A binder for this site has to cover a helical surface of mixed chemistry, where aliphatic side chains, prolines and a phenylalanine lie among charged and polar groups. Burying nonpolar surface is generally favorable, whereas burying a polar group costs hydration that a new partner must repay. The target is a chemoreceptor zinc-binding domain-containing protein from a mine drainage metagenome.

Target sequence: MINKKLALHSVLKAKASHLKWLSYAQGMVDGIDCPLDSIPIQSTECEFGKWYYGEGREMLAELVLFHALEPPHEILHSLYKKIYELVQQRQMDEARKHMPGFLEVSRNLLETISFLEQEIDSFPPNH

The starting design is a 79-residue minibinder that meets the target with its first and third helices.

Starting sequence: MSKKEFKKKVRKAIYANYFLAYSNYLEENKNDLSPKKIKLLKKALRKLKKAMRNDVSDEEFEKLFDFLEEVFKEVKKED

Here is the predicted structure of the unmutated complex.
């Protein structure tokens, strides 16, 4: 039912997109000049989100692990919005205080994505 | 690893992921959340903590997962 090669490729690409988004978010808090268009506030606008609500859902909606990604990803963007607002108000020290929790949620999301990769990888060839 | 062991690891990862996400969300937003939403989030965290400590049946997992999705939907709603 699931095309294994296509699904794994898409998940790996989405994961890489999330890591890029995360790197830019960290850069913003560190005072590095980052293109804000690369760090969307809306969960549906980042490249991971576009994958999640697009081709990812089409391929993987039957998997519990796929659905388990949505609330943490939405919450991650909610946490990002708070950090973004503090940076815009030039409250950099306060923004930095929120970063450990933000990074922790992201790390667990990435771990869950890795389990999703393992589940897909366990499928027979020619899916 | 066996299919049973993998299934357990997947469930523990799901529990930890939700627990951490909801815990951070509650802490960051407690002054802005309605009492109803706070109560739902705290109930979710209590159930997740219990599930992380114990092996739950497939039926218990399905009920918990359904509940967690409902909590998420309710928390997203405008008041």
């Amino acid at each position: 039912m699931i095309n294994k090669k296509l699904a794994l490729h898409s998940v790996l690409k989405a994961k890489a997109s999330h890591l890029k988004w995360l790197s830019y978010a960290q850069g913003m808090v560190d005072g590095i000049d980052c293109p804000l268009d690369s760090i969307p506030i809306q969960s549906t606008e980042c490249e991971f989100g576009k994958w999640y609500y697009g081709e990812g859902r089409e391929m993987l909606a039957e998997l519990v692990l796929f659905h388990a990604l949505e609330p943490p990803h939405e919450i991650l963007h909610s946490l990002y919005k708070k950090i973004y607002e503090l940076v815009q108000q030039r409250q950099m020290d306060e923004a930095r205080k929120h970063m450990p929790g933000f990074l922790e949620v992201s790390r667990n999301l990435l771990e869950t994505i890795s389990f999703l990769e393992q589940e897909i990888d366990s499928f027979p060839p020619n899916h | 690893m066996s299919k049973k062991e993998f299934k357990k690891k997947v469930r523990k990862a799901i529990y930890a992921n939700y627990f951490l996400a909801y815990s951070n969300y509650l802490e960051e937003n407690k002054n802005d959340l309605s009492p109803k939403k706070i109560k739902l989030l705290k109930k979710a965290l209590r159930k997740l903590k219990k599930a992380m400590r114990n092996d739950v049946s497939d039926e218990e997992f399905e009920k918990l997962f359904d509940f967690l999705e409902e909590v998420f939907k309710e928390v997203k709603k405008e008041d």

Every structure here is computed, and every statement about binding is inferred from those structures without any measurement. Mutations are always in the binder, and each mutant is made from and compared with the incumbent, the best design so far.

## Mutant 1: p.Phe72Gly

The mutation p.Phe72Gly is expected to hurt. In the starting design, Phe72 on helix 3 rests against the target's Pro71 and Glu74. The mutant cannot be placed reliably on the target, but glycine plausibly both uncovers this patch and loosens the helix.

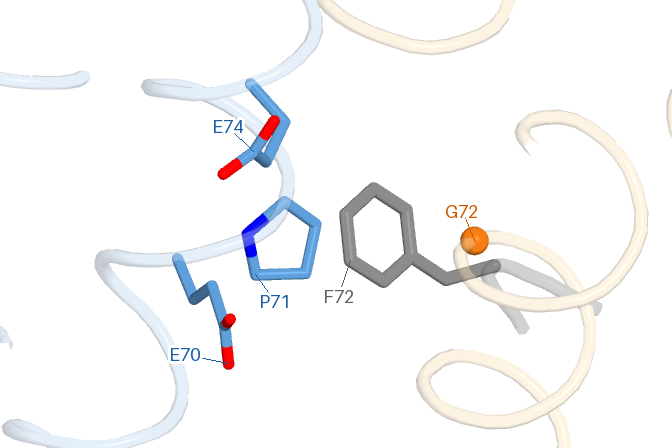
Close-up of p.Phe72Gly, with the old side chain in gray, the new residue in orange, and target residues Glu70, Pro71 and Glu74 in blue. Here and below, any dashes link polar atoms that lie close in one sampled model; some don't hold up in repeat predictions, and the text doesn't count them.

## Mutant 2: p.Tyr22Lys

With p.Tyr22Lys, the design is less likely to bind, by the model. Tyr22 on helix 1 lies against the target's Ile75. The lysine's contacts are uncertain, though a flexible, charged chain is probably a poorer cover for isoleucine than an aromatic ring.

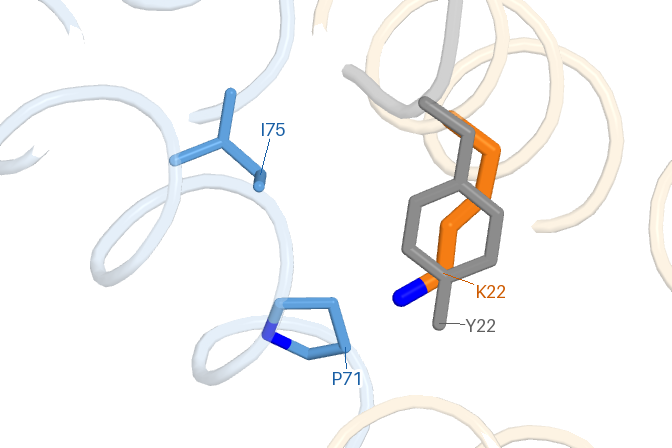
The p.Tyr22Lys mutation beside target residues Pro71 and Ile75.

## Mutant 3: p.Tyr18Met

The model also expects p.Tyr18Met to hurt. Tyr18 on helix 1 contacts the target's Ala68 and Pro71, and no dependable arrangement emerges for its replacement. Since methionine is hydrophobic, the result suggests a need for something more specific to tyrosine, such as its flat ring or its hydroxyl.

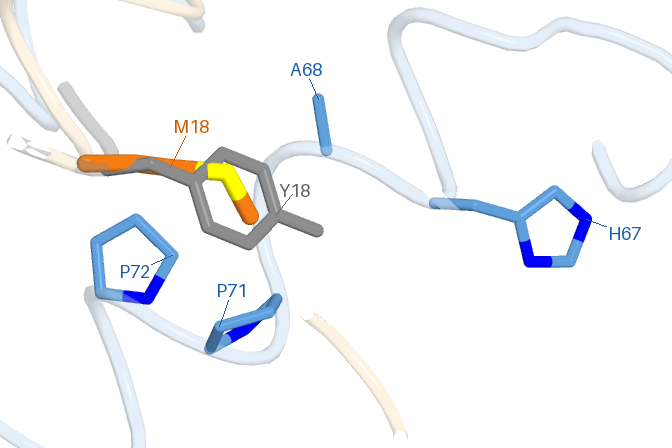
The p.Tyr18Met mutation with target residues His67, Ala68, Pro71 and Pro72.

## Mutant 4: p.Asn24Tyr

Predicted binding is essentially unchanged by p.Asn24Tyr, and the mutation is not kept. Asn24 on helix 1 sits against the target's Gly101 and Val105. The tyrosine's position is unresolved, so contacts cannot explain why the much larger side chain makes so little difference.

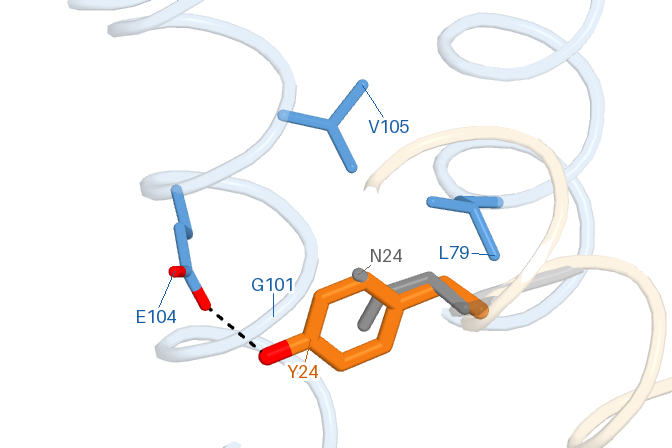
The p.Asn24Tyr mutation among target residues Leu79, Gly101, Glu104 and Val105.

## Mutant 5: p.Lys9Ser

The p.Lys9Ser mutant is modelled as less likely to bind. Lys9 on helix 1 leans on the target's Phe115, a reminder that lysine's methylene groups can serve as nonpolar surface. Serine may be too short to reach the ring, although there is no trustworthy mutant complex to confirm this.

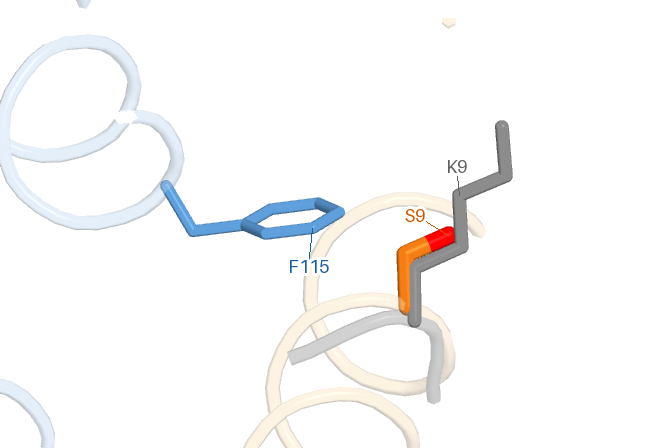
The p.Lys9Ser mutation next to the target's Phe115.

## Mutant 6: p.Phe61Pro

Introducing p.Phe61Pro is expected to hurt. Phe61 on helix 3 covers the target's Val64, and the mutant's binding geometry is uncertain. Proline removes the aromatic ring and also lacks the amide hydrogen that helices use for backbone hydrogen bonds, so either effect could be responsible.

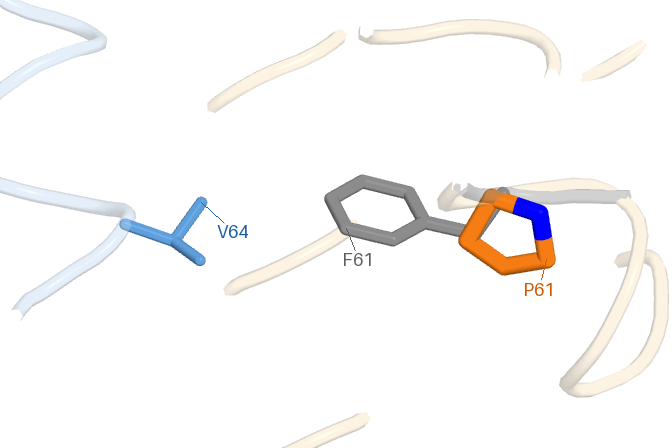
The p.Phe61Pro mutation beside the target's Val64.

## Mutant 7: p.Phe61Ser

At the same position, p.Phe61Ser makes binding less likely, by the model. Again the complex is poorly defined. Serine keeps an ordinary backbone, so the simplest explanation for both mutants is loss of the large nonpolar group over the target's Val64.

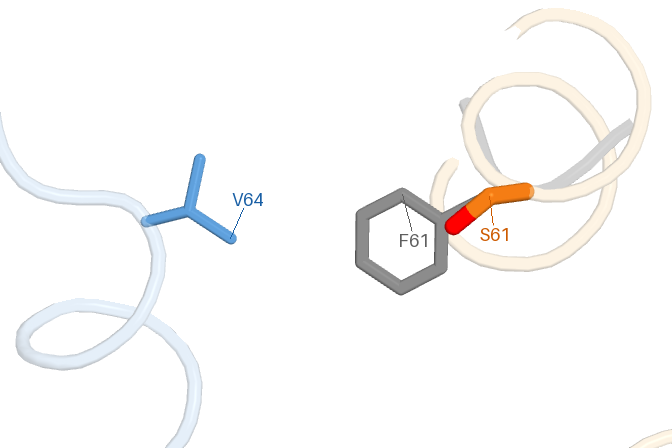
The p.Phe61Ser mutation with the target's Val64.

## Mutant 8: p.Ala21Met

The mutation p.Ala21Met is predicted to hurt. Ala21 on helix 1 fits against the target's Pro72 and Ile75. Where a methyl group already reaches the target, methionine may hold the helices apart, though the mutant is too uncertainly placed to show a clash.

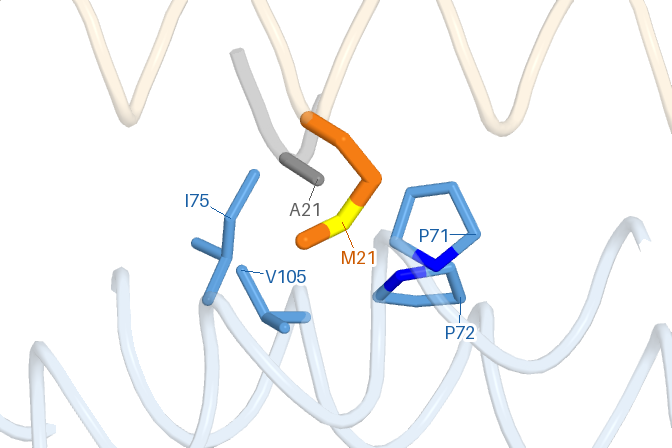
The p.Ala21Met mutation among target residues Pro71, Pro72, Ile75 and Val105.

## Mutant 9: p.Val10Ala

With p.Val10Ala, the design is far more likely to bind, by the model, and becomes the incumbent. Val10 on helix 1 touches only the target's Leu65, whereas alanine touches both Leu65 and Phe115. The binder's Phe6 also gains contact with that leucine. A smaller residue making broader contact suggests that the helix now settles closer, and alanine's greater helix propensity may contribute.

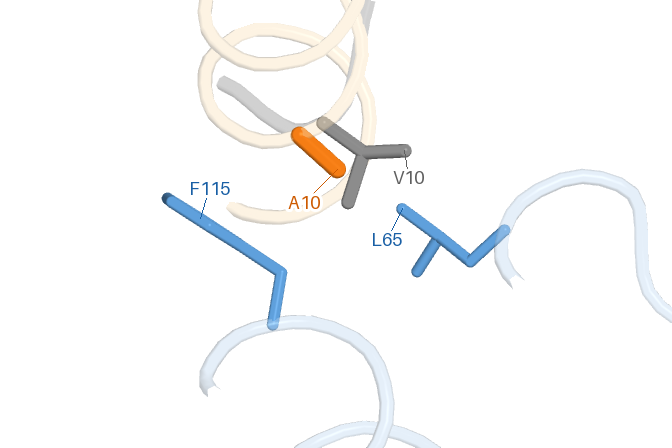
The p.Val10Ala mutation with target residues Leu65 and Phe115.

## Mutant 10: p.Ile14Lys

Added to the Ala10 incumbent, p.Ile14Lys is expected to hurt greatly. Ile14 on helix 1 meets the target's Leu65 and Ala68. No reliable complex is obtained with lysine, plausibly because neither nonpolar partner can compensate for burying a charge.

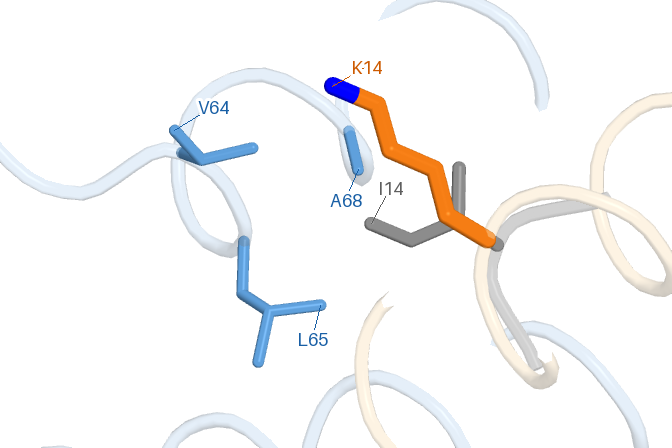
The p.Ile14Lys mutation beside target residues Val64, Leu65 and Ala68.

## Mutant 11: p.Tyr18Glu

The p.Tyr18Glu mutant is far less likely to bind, by the model. A carboxylate replaces the ring that covers the target's Ala68 and Pro71, and its own contacts cannot be assigned. As with methionine, losing the ring is the probable cause, here perhaps compounded by placing charge against nonpolar surface.

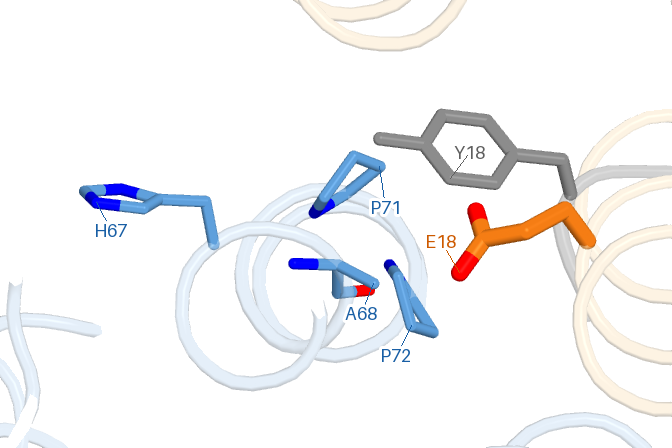
The p.Tyr18Glu mutation with target residues His67, Ala68, Pro71 and Pro72.

## Mutant 12: p.Ala10Ile

The model expects p.Ala10Ile to hurt severely. Isoleucine keeps contact with the target's Leu65 but exchanges Phe115 for Glu119. The binder's Phe6 loses the target's Leu65 and Phe115, and the binder's Asn17 loses the target's Asn108. A new salt bridge from binder Asp32 to target Lys82 does not make up the difference. Both valine and isoleucine thus fare much worse than alanine, consistent with too little room for a β-branched side chain.

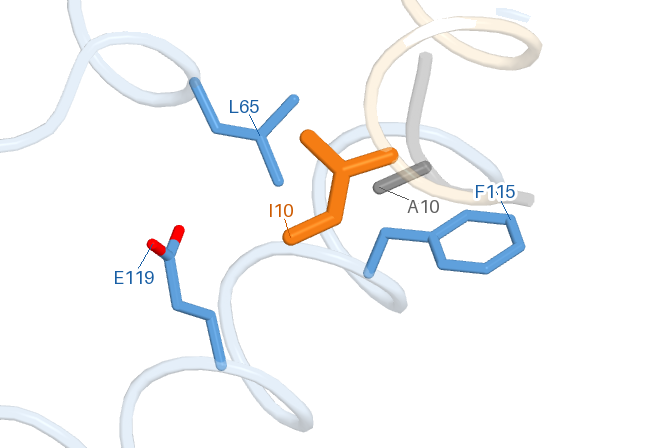
The p.Ala10Ile mutation among target residues Leu65, Phe115 and Glu119.

## Mutant 13: p.Tyr25His

After p.Tyr25His, binding is modelled as much less likely. Tyr25 on helix 1 spans the target's Ile75 and Ser78, while histidine retains only Ile75. A hydrogen bond from binder Asn24 to target Glu104 also disappears. The smaller, more polar ring appears to cover this stretch inadequately.

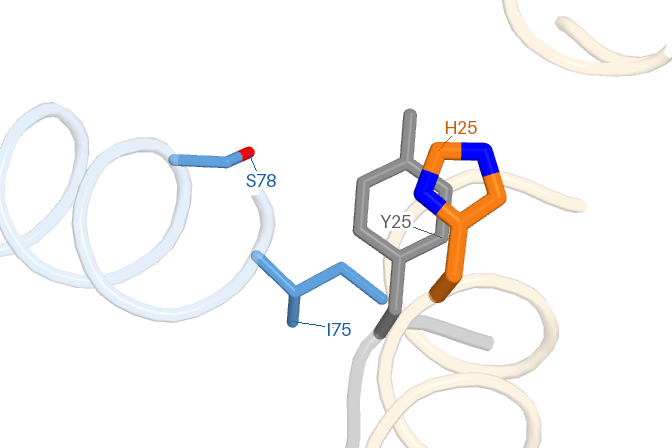
The p.Tyr25His mutation beside target residues Ile75 and Ser78.

## Mutant 14: p.Glu28Leu

The mutation p.Glu28Leu is expected to help, and it joins Ala10 in the incumbent. Glu28 on helix 1 contacts the target's Leu79, Lys82 and His98, with a backbone hydrogen bond to Lys82 and another hydrogen bond to His98. Leucine simply lies against Leu79 and Lys82, while the binder's Tyr18 gains contact with the target's Pro72.

Hydrogen bonds from binder Asn17 to target Thr112 and from binder Asn24 to target Glu104 are lost as well. Nonpolar burial may outweigh all these bonds, since polar groups can find comparable partners in water.

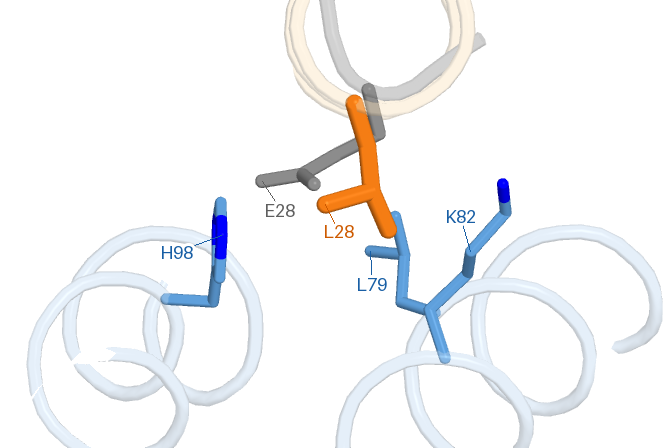
The p.Glu28Leu mutation with target residues Leu79, Lys82 and His98.

## Mutant 15: p.Glu69Met

Adding p.Glu69Met makes the design more likely to bind, by the model, and it is carried forward with Ala10 and Leu28. Glu69 on helix 3 only grazes the target's His67, whereas methionine reaches the target's Pro71. The binder's Tyr18 also gains a hydrogen bond to the backbone of target Ala68. The flexible thioether chain probably extends the nonpolar cover that binder Tyr18 and Phe72 give the proline.

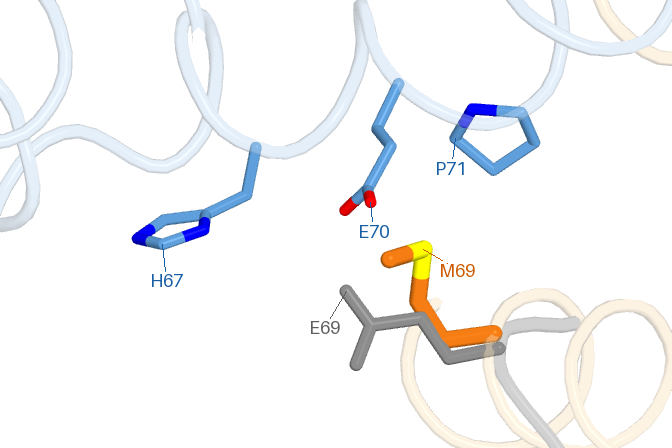
The p.Glu69Met mutation beside target residues His67, Glu70 and Pro71.

## Mutant 16: p.Phe61Lys

In this background, p.Phe61Lys is expected to hurt greatly. Lysine gives up the contact with the target's Val64 and finds no stable substitute. Farther away, binder Leu20 loses target Asn108 and binder Ala21 loses target Pro72. Together with the proline and serine mutants, this suggests that the phenyl ring helps seat the binder as a whole.

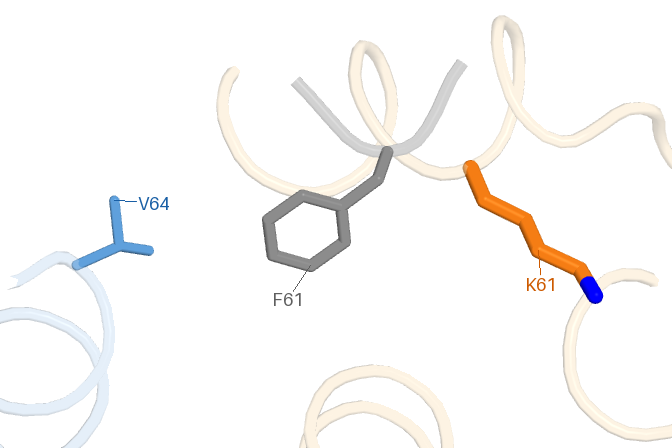
The p.Phe61Lys mutation next to the target's Val64.

## Mutant 17: p.Phe72Trp

The p.Phe72Trp mutant is less likely to bind, by the model, and the incumbent stands. Tryptophan keeps phenylalanine's contacts with the target's Pro71 and Glu74, but other contacts shift. Binder Asn17 gains hydrogen bonds to the target's Thr112 and Ala68 backbone, and binder Ala21 gains target Pro71. Meanwhile, binder Phe6 loses target Leu65, and binder Tyr18 loses both target Pro72 and its bond to the Ala68 backbone. The larger ring may displace the binder, but these mixed changes do not clearly explain the outcome.

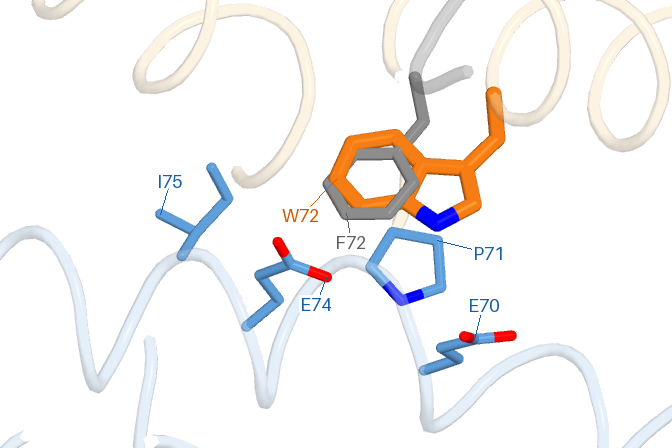
The p.Phe72Trp mutation among target residues Glu70, Pro71, Glu74 and Ile75.

## The resulting design and the site's preferences

The best design overall is p.Val10Ala + p.Glu28Leu + p.Glu69Met. By the model, it is far more likely to bind than the starting design, and its interface is predicted with confidence.

Final sequence: MSKKEFKKKARKAIYANYFLAYSNYLELNKNDLSPKKIKLLKKALRKLKKAMRNDVSDEEFEKLFDFLMEVFKEVKKED

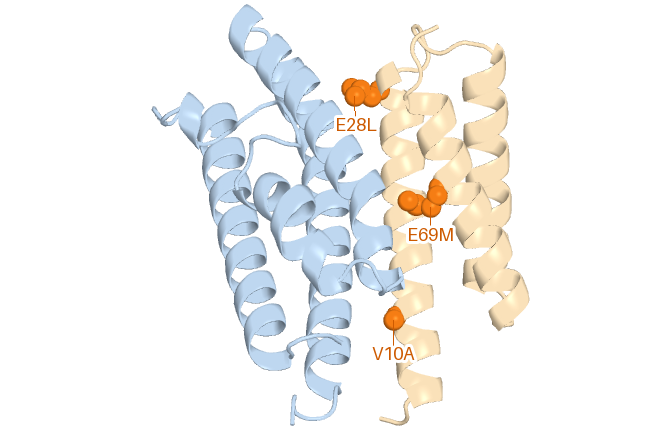
The whole final complex, with the target in pale blue, the binder in pale orange, and the side chains that differ from the start as orange spheres.

The predictions favor a largely nonpolar binding face with side chains closely matched in size to the target surface. On binder helix 1, Phe6, the long chain of Lys9 and a small Ala10 gather around the target's Phe115, while hydrophobic Ile14 covers the target's Leu65 and Ala68. Tyrosines at binder positions 18, 22 and 25, with a small Ala21 among them, follow the target from Ala68 to Ser78. At binder position 28, leucine is preferred to glutamate despite the target's nearby Lys82.

On binder helix 3, the predictions favor Phe61 over the target's Val64, with Met69 and Phe72 against the target's Pro71. Polar contacts accompany this packing: binder Asn17 and Tyr18 bond to the target backbone at Leu109 and Ala68, respectively, and binder Lys76 forms a salt bridge with target Glu74, although no mutant isolates their value.

The changes to avoid in the binder, by these predictions, are added bulk at positions 10 and 21, a short side chain at 9, charged replacements like those tried at 14, 18, 22 and 61, and removal of the rings at 18, 61 and 72. Even another ring may not serve, as histidine at 25 and tryptophan at 72 indicate. Throughout, well-fitted nonpolar contact appears to count for more than an extra hydrogen bond or salt bridge gained at its expense.